Client: The target is Protein IncC-like: MKSLHIVNRKGGVGKTTIALHAAWYFAERYRVLFLELDDQRNASSVLQEHAGDLVTSDLLSGPVTIPSLDGPGIRLIAADDDIKKHENAQLIVENLSENVDRAGESYDLCVIDSGPSSSSLNLAPLFFATHALAPIAVHEFSVQGIKTLLRSIIGAKQSYNQDLDFLGLLPNLFVASRPSHQAAMEQIMAEVGTTLLFPGYVSSRQGYEDAVTNREPVWKENKTASRTAGKEIRFVLDKIEQRLWNGADQ

The starting nanobody, numbered sequentially along its chain, is: EVQLVESGGGLVQAGGSLRLSCAASGFNTLFSIGYWYRQAPGKQRVVVASINRNERTEYSNSVKGRFTISRDNAKNTVYLQMNSLKPEDTAVYYCARTTFEDWEVILHWGQGTQVTVSS

Folding the sequences together gives this model.
């Protein structure tokens, strides 16, 4: 099974919107397990119809058997209040890794929405996931914050999860008509180079916010703005799909 | 307490073979990366081989094709099979294993075992 960790230590970068659309896109063709590590439960409020009896703290506490799907679709493992009680980093990584690996007989992809900003859980999947993607908010990034995030990702890869495929930094909340956003994109490219920058971006669009509110993918809305957003995010998700199953062209 | 016990070192003729063993205790070895390092007299300690939890291996160029790292998770042991030994392989060989604490990876070392290759 493949696992895709949507990672950033900073809130407000659009991690949940990216994770939701990844799950909706891949669930058209794949059996998708959605693992919520964020006790704010933003993703589970949208995906609650896909929830079963298991919650994230069950996966943190020991071996579980996650029920299979009858075909392409989403199974949600929702965050619960008890995830905060898990403080042992080694046990967190070991229990999650083993349970995700066991699910590989029944699922094709695990989408992991990062933990809460005040919890070490937001970094845990770096130590076991097969792939990681790091959304960054173009309008309020810092070069030092990006470098710190990259040190965490590269450090986890080099020292523990050597097989991790880092897909790159994904610029998000981009407004192409704003000179300050254009300058920020140029600065990001200059500081990190093209190797660490994901070949795509996601714009700031009302269509993505409406999709979350309506609990459906943006490409299912019948508005012109939602069709534009749908084309944009499907282009990004097509690139992610190529990295997940067609191997890395690095 | 993390403990690493190397064994299998000794004196061997050039072209010969040795098998080093590193028995580990005091941590969950399943998720730990296993390393072999060596230190020749007057030299820096350098990595020779590594094996991760998925049994992916990496080797230094100087030993690739002659040395094989492997692991036995049931015995909590990492092995280094050393074939076609050369006098330049003479060194103290150190086992190293990773543990994971407070979101940091910590490298632990054994006491070392001497390997001497005579011509």
């Amino acid at each position: 099974m493949k696992s895709l960790h949507i990672v950033n230590r900073k809130g407000g970068v659009g991690k949940t919107t990216i994770a939701l659309h990844a799950a909706w896109y891949f669930a058209e063709r794949y059996r998708v397990l959605f693992l919520e590590l964020d006790d704010q439960r933003n993703a589970s409020s949208v995906l609650q119809e896909h929830a079963g009896d298991l919650v994230t703290s069950d996966l943190l506490s020991g071996p579980v058997t996650i029920p299979s799907l009858d075909g392409p679709g989403i199974r949600l493992i929702a965050a619960d209040d008890d995830i905060k009680k898990h403080e042992n980093a080694q046990l967190i990584v070991e229990n999650l890794s083993e349970n995700v690996d066991r699910a590989g007989e029944s699922y094709d992809l695990c989408v992991i929405d990062s933990g809460p900003s005040s919890s070490s859980l937001n970094l845990a999947p770096l130590f076991f996931a097969t792939h990681a993607l790091a959304p960054i908010a173009v309008h309020e990034f810092s070069v030092q914050g990006i470098k710190t995030l990259l040190r965490s990702i590269i450090g986890a890869k080099q020292s523990y999860n050597q097989d991790l495929d880092f897909l790159g930094l994904l610029p998000n909340l981009f407004v192409a008509s704003r000179p300050s956003h254009q300058a920020a994109m140029e600065q990001i490219m200059a500081e990190v180079g093209t190797t660490l920058l994901f070949p795509g971006y996601v714009s700031s669009r009302q269509g993505y916010e409406d999709a979350v509110t309506n609990r459906e993918p943006v490409w299912k809305e019948n508005k012109t703005a939602s069709r534009t957003a749908g084309k944009e995010i499907r282009f990004v998700l097509d690139k992610i799909e190529q990295r997940l199953w067609n191997g890395a062209d690095q | 307490e993390v403990q690493l016990v190397e064994s299998g070192g000794g004196l061997v003729q050039a072209g010969g073979s040795l098998r080093l063993s590193c028995a580990a205790s005091g941590f969950n070895t399943l998720f730990s990366i296993g390393y072999w390092y060596r230190q020749a007299p007057g030299k820096q300690r350098v990595v020779v081989a590594s094996i991760n939890r998925n049994e992916r291996t990496e080797y230094s160029n100087s030993v690739k094709g002659r040395f094989t790292i492997s692991r036995d998770n049931a015995k909590n042991t990492v092995y280094l099979q050393m074939n076609s030994l050369k006098p330049e392989d003479t060194a103290v060989y150190y086992c190293a294993r990773t543990t994971f604490e407070d979101w940091e990876v910590i490298l632990h070392w054994g006491q070392g075992t001497q390997v001497t290759v005579s011509s």

Consultant: Every structure and outcome here is a computed prediction rather than a measurement.

Client: Would F31L change how the starting nanobody binds?

Consultant: No, predicted binding is essentially the same. In CDR1, Phe31 rests against target Glu94, Ser97 and Glu98, while leucine meets Ser97 and Tyr160. Polar contacts from binder Asn28 and Arg53 also shift, perhaps compensating. The start remains the reference, our best design so far.

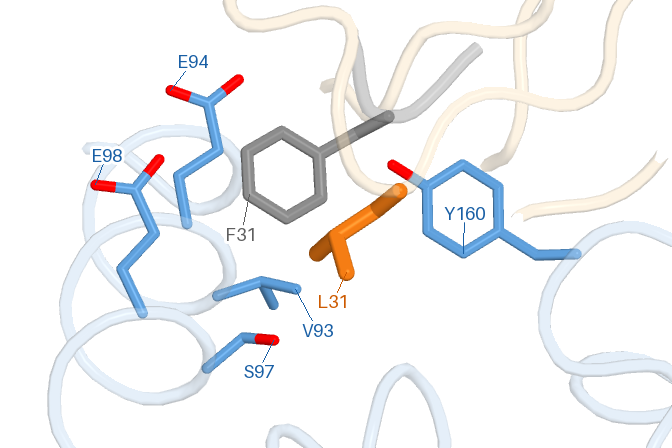
F31L, with the old side chain gray, the new one orange, and target Val93, Glu94, Ser97, Glu98 and Tyr160 blue. Only one of the repeated predictions is pictured each time, with dashes for its possible hydrogen bonds; only those that persist from model to model count as bonds in the text.

Client: If the binder carried F100L, would binding get stronger?

Consultant: Yes, it is predicted to get much stronger. Both CDR3 side chains nestle against target Ala89, Gln90, Val93, Phe127 and Tyr160, but Leu100 adds a hydrogen bond from its backbone to Gln90. The smaller residue may seat the loop better on this largely hydrophobic patch. This candidate becomes the reference.

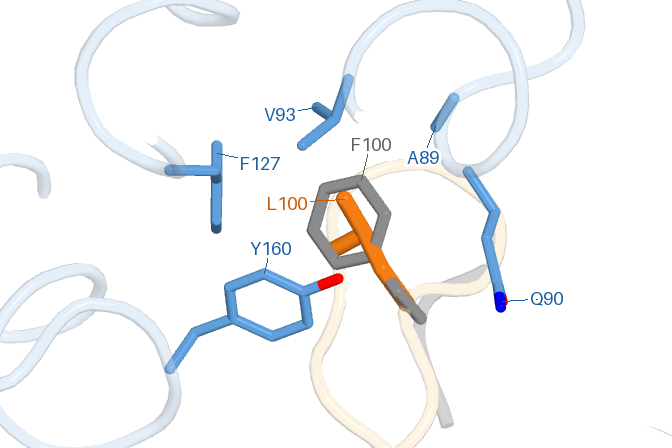
F100L with target Ala89, Gln90, Val93, Phe127 and Tyr160.

Client: Summarise what N28Y does to binding.

Consultant: Predicted binding is reduced. Asn28 in CDR1 lies against target Glu94 and hydrogen-bonds to it. Tyrosine only grazes that glutamate, so the lost polar contact probably matters.

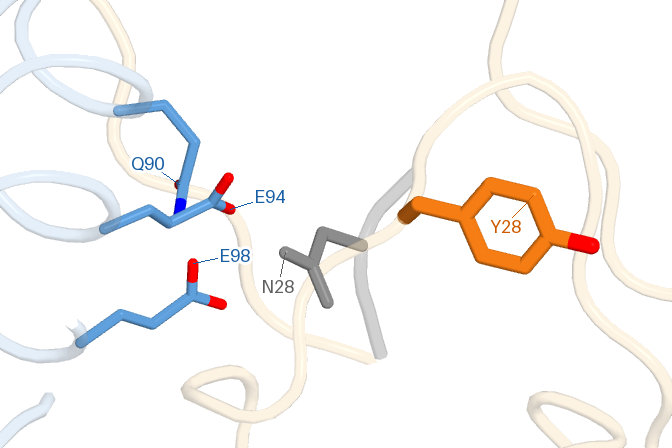
N28Y with target Gln90, Glu94 and Glu98.

Client: Would N28T be worth keeping?

Consultant: No, modelled binding declines. Threonine also loses hold of target Glu94, although binder Trp103 gains a hydrogen bond to target Ser120. With both large and small replacements falling short, asparagine's amide seems to be what counts.

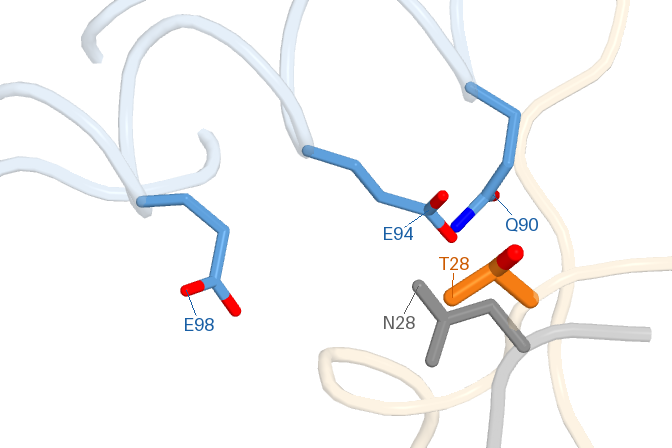
N28T with target Gln90, Glu94 and Glu98.

Client: Would D102G strengthen the grip?

Consultant: No, it weakens the predicted grip. Aspartate and glycine at this CDR3 position both merely brush target Ala89, so the contacts don't explain the decline.

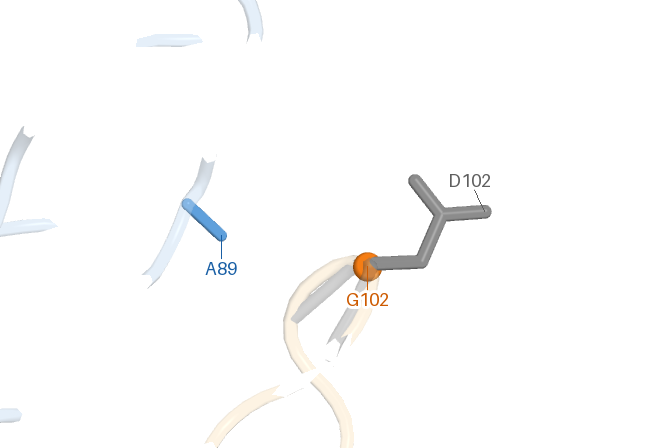
D102G with target Ala89.

Client: Would R56Y make any difference to binding?

Consultant: Yes, it is expected to be far weaker. Arg56 in CDR2 forms a salt bridge with target Asp163. Neutral tyrosine hardly meets that aspartate, which suggests the charge pairing is important.

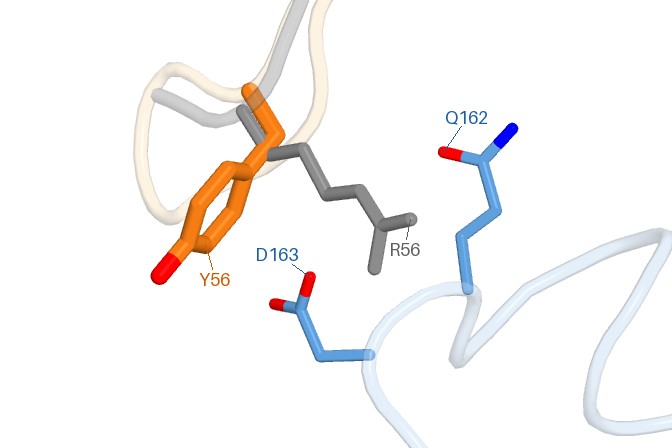
R56Y with target Gln162 and Asp163.

Client: With T99V, would binding get stronger?

Consultant: No, it is predicted to weaken instead. In CDR3, neither residue does more than skim target Gln90. Binder Trp103 gains a hydrogen bond to target Ser120, but binder Asn28 loses its bond to target Glu94, so the cost may be indirect.

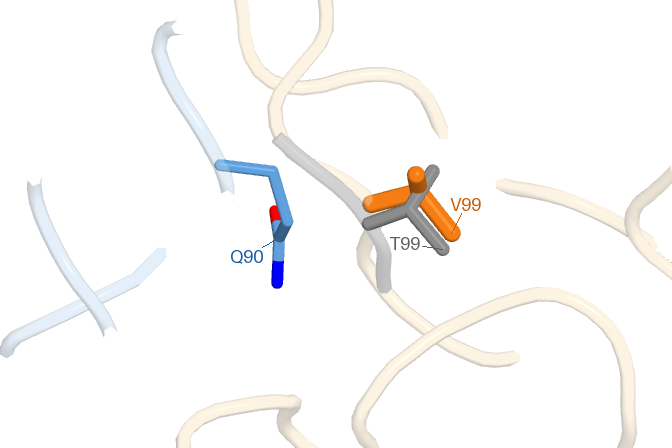
T99V with target Gln90.

Client: Sum up the binding consequence of L30R.

Consultant: Computed binding is enhanced. Leu30 in CDR1 scarcely reaches target Glu98, whereas arginine forms salt bridges with Glu98 and Asp101. A long, positive side chain appears to suit this acidic helix face. The mutation joins F100L in the reference.

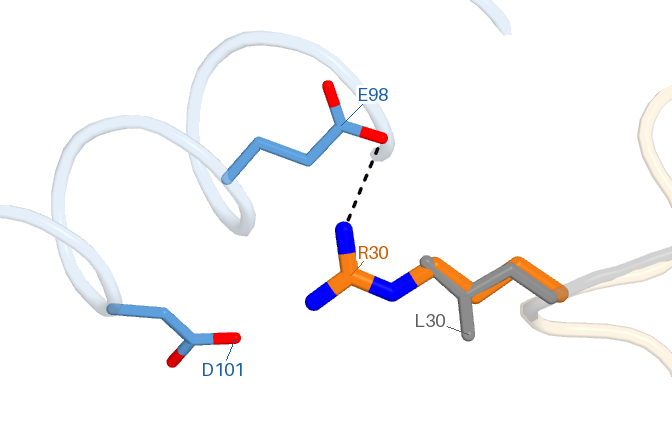
L30R with target Glu98 and Asp101.

Client: Is L100Y worth adopting?

Consultant: No, predicted binding declines sharply. Binder Leu100 fits against the target patch around Val93 and Phe127, but the tyrosine candidate cannot be placed reliably. With no new contacts to inspect, I can only infer that a larger, hydroxyl-bearing ring fits poorly.

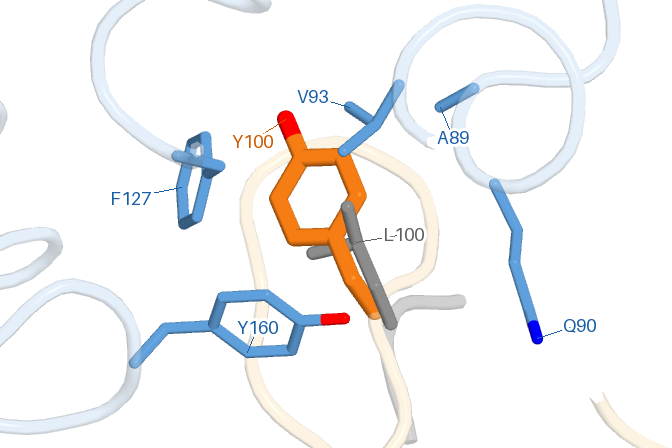
L100Y with target Ala89, Gln90, Val93, Phe127 and Tyr160.

Client: Would F31V tighten the hold?

Consultant: No, modelled binding stays roughly where it is. Valine keeps the reference's contact with target Tyr160 but gives up Glu94, Ser97 and Glu98. Binder Arg30 loses its bridge to target Glu98, while binder Thr98 gains contact with Tyr160, possibly offsetting that. The reference keeps Phe31.

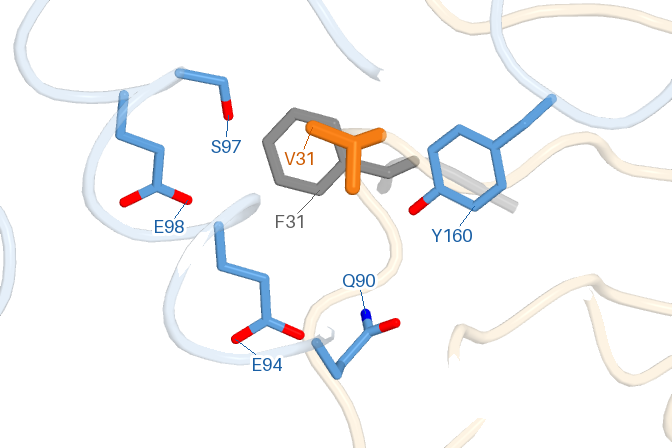
F31V with target Glu94, Ser97, Glu98 and Tyr160.

Client: Would the R53W candidate bind any differently?

Consultant: Yes, far more weakly, by prediction. In the reference, Arg53 of CDR2 hydrogen-bonds to the backbone of target Phe127 and Phe128. Tryptophan yields no trustworthy bound structure; its rigid ring plausibly cannot replace arginine's flexible reach and hydrogen-bond donors.

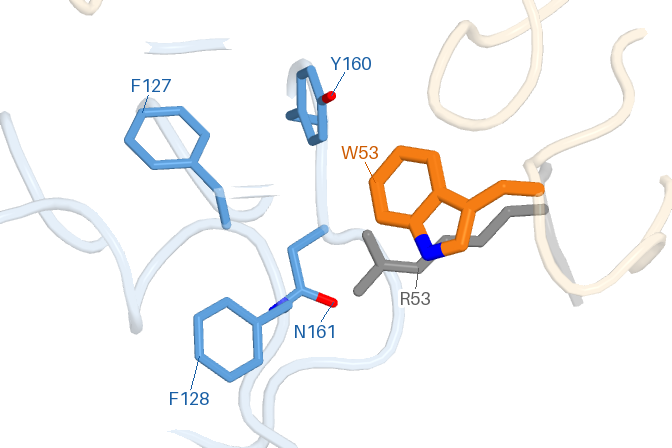
R53W with target Phe127, Phe128, Tyr160 and Asn161.

Client: If the binder carried W103K, would it bind more strongly?

Consultant: No, expected binding weakens greatly. Trp103 in CDR3 spreads across target Ala89, Ile92, Val93, Ser120, Leu123, Ala124 and Phe127. Lysine retains only Ser120, and its slim, charged chain is probably a poor match for this mostly nonpolar surface.

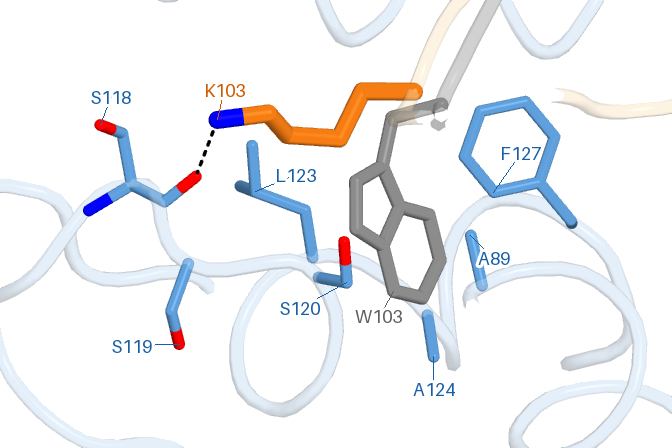
W103K with target Ala89, Ser120, Leu123, Ala124 and Phe127.

Client: Summarise the effect of D102L.

Consultant: Modelled binding is reduced. Like binder Asp102, leucine makes only glancing contact with target Ala89. As with glycine, the contacts offer no explanation, though aspartate might support the loop's shape.

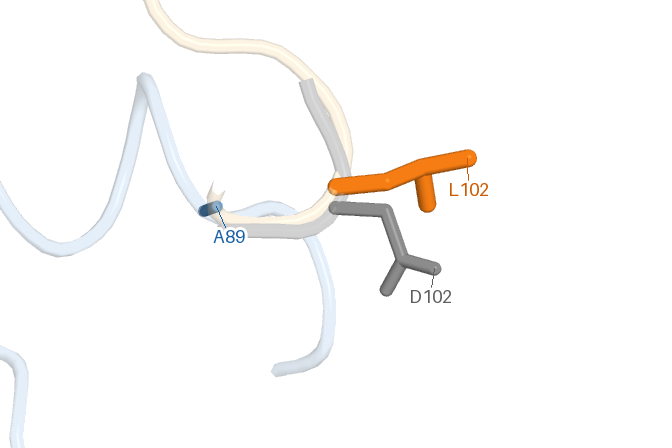
D102L with target Ala89.

Client: Would T99G be worth keeping?

Consultant: Yes, predicted binding improves. Binder Thr99 only skims target Gln90, and glycine only skims Gln90 and Tyr160, but other residues adjust. Binder Asn28 gains a backbone hydrogen bond to target Glu94, and binder Arg30 and Thr98 settle against target Glu98 and Tyr160, respectively. Meanwhile, binder Phe31 and Leu100 lose their respective packing with target Tyr160 and Gln90. Glycine may allow a loop shape that branched threonine and valine resist. This candidate becomes the reference.

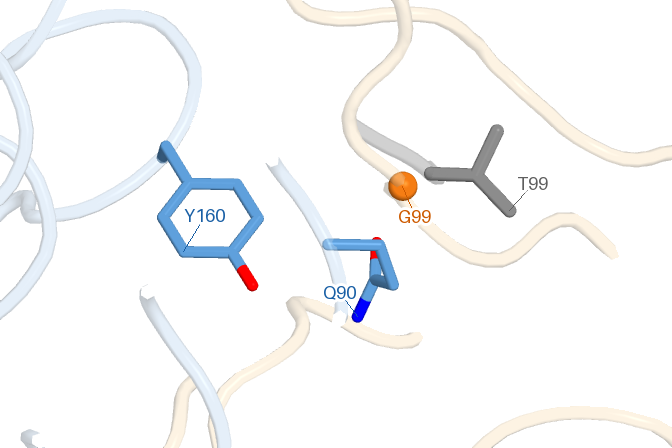
T99G with target Gln90 and Tyr160.

Client: Would L100V strengthen the grip?

Consultant: No, computed binding stays about level. Valine loses target Ala89 and Val93 but keeps Phe127, Tyr160 and the hydrogen bond from its backbone to Gln90, which may be the essential contacts. Leu100 stays in the reference.

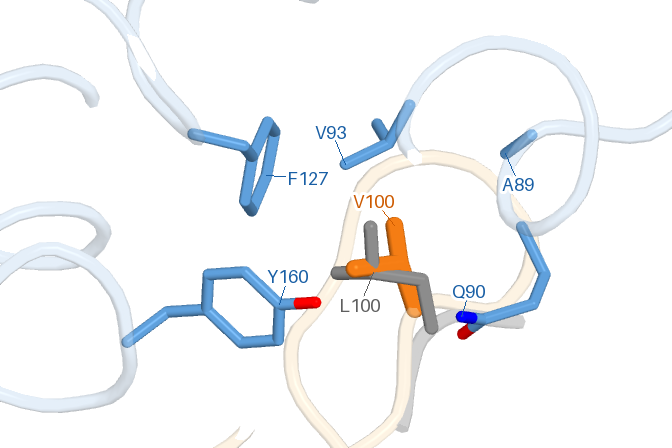
L100V with target Ala89, Gln90, Val93, Phe127 and Tyr160.

Client: Would W103Q alter binding?

Consultant: Yes, it is predicted to be much weaker. Glutamine hydrogen-bonds to the backbone of target Ser118 and touches Ser119 and Ser120, while binder Val105 picks up target Phe127. That apparently cannot replace tryptophan's broad hydrophobic coverage.

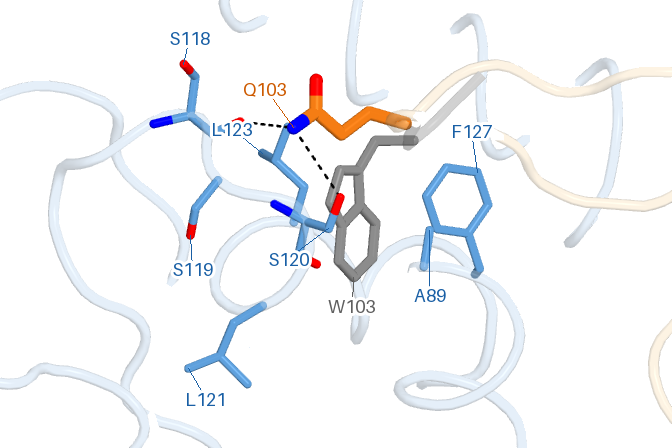
W103Q with target Ser118, Ser119, Ser120 and Phe127.

Client: With I33Y, would binding get stronger?

Consultant: No, modelled binding falls steeply. Ile33 in CDR1 sits against target Tyr160 and Gln162. Tyrosine keeps both and hydrogen-bonds to their backbones, while binder Arg53 gains contacts with target Phe128. These gains don't explain the result; the larger ring might introduce strain.

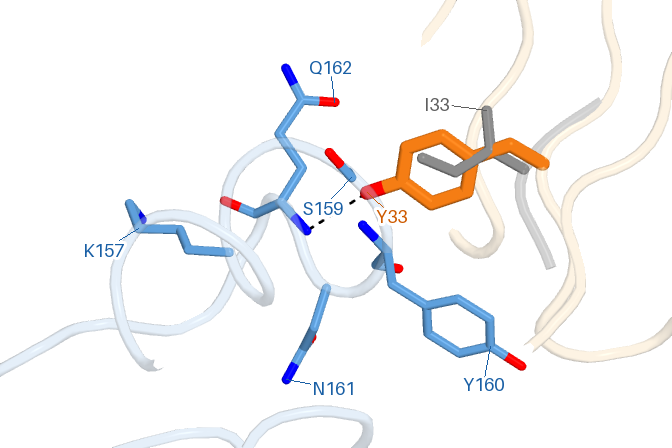
I33Y with target Tyr160, Asn161 and Gln162.

Client: Which candidate ranks highest overall?

Consultant: L30R+T99G+F100L, which has a confidently modelled interface and is predicted to bind far better than the start: EVQLVESGGGLVQAGGSLRLSCAASGFNTRFSIGYWYRQAPGKQRVVVASINRNERTEYSNSVKGRFTISRDNAKNTVYLQMNSLKPEDTAVYYCARTGLEDWEVILHWGQGTQVTVSS

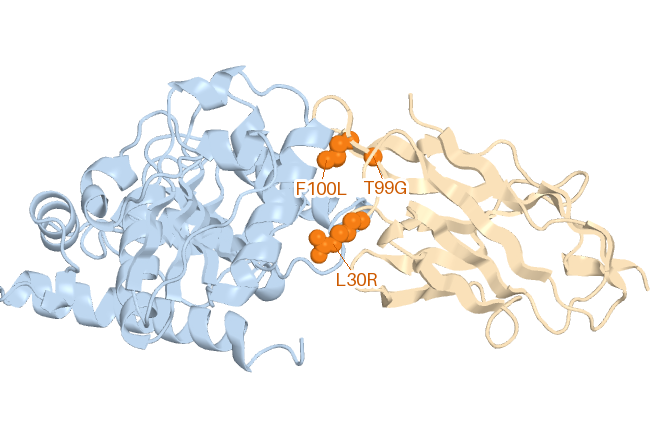
The final complex, with the target pale blue, the binder pale orange and L30R+T99G+F100L as orange spheres.

Client: What does this target want from a binder?

Consultant: The predictions favor a hydrophobic CDR3 against the target surface around Val93, Phe127 and Tyr160: tryptophan at binder position 103, leucine or valine at 100, and flexible glycine at 99. Around that core, they favor binder arginines at 30 for target Glu98 and Asp101, at 56 for target Asp163, and at 53 for the target backbone at Phe127. Binder Asn28, Ile33 and Asp102 are best retained, while position 31 tolerates smaller hydrophobic residues.

They disfavor aromatic replacements at binder positions 28, 33, 53, 56 and 100, and lysine or glutamine at 103. Extra hydrogen bonds alone do not ensure better predicted binding.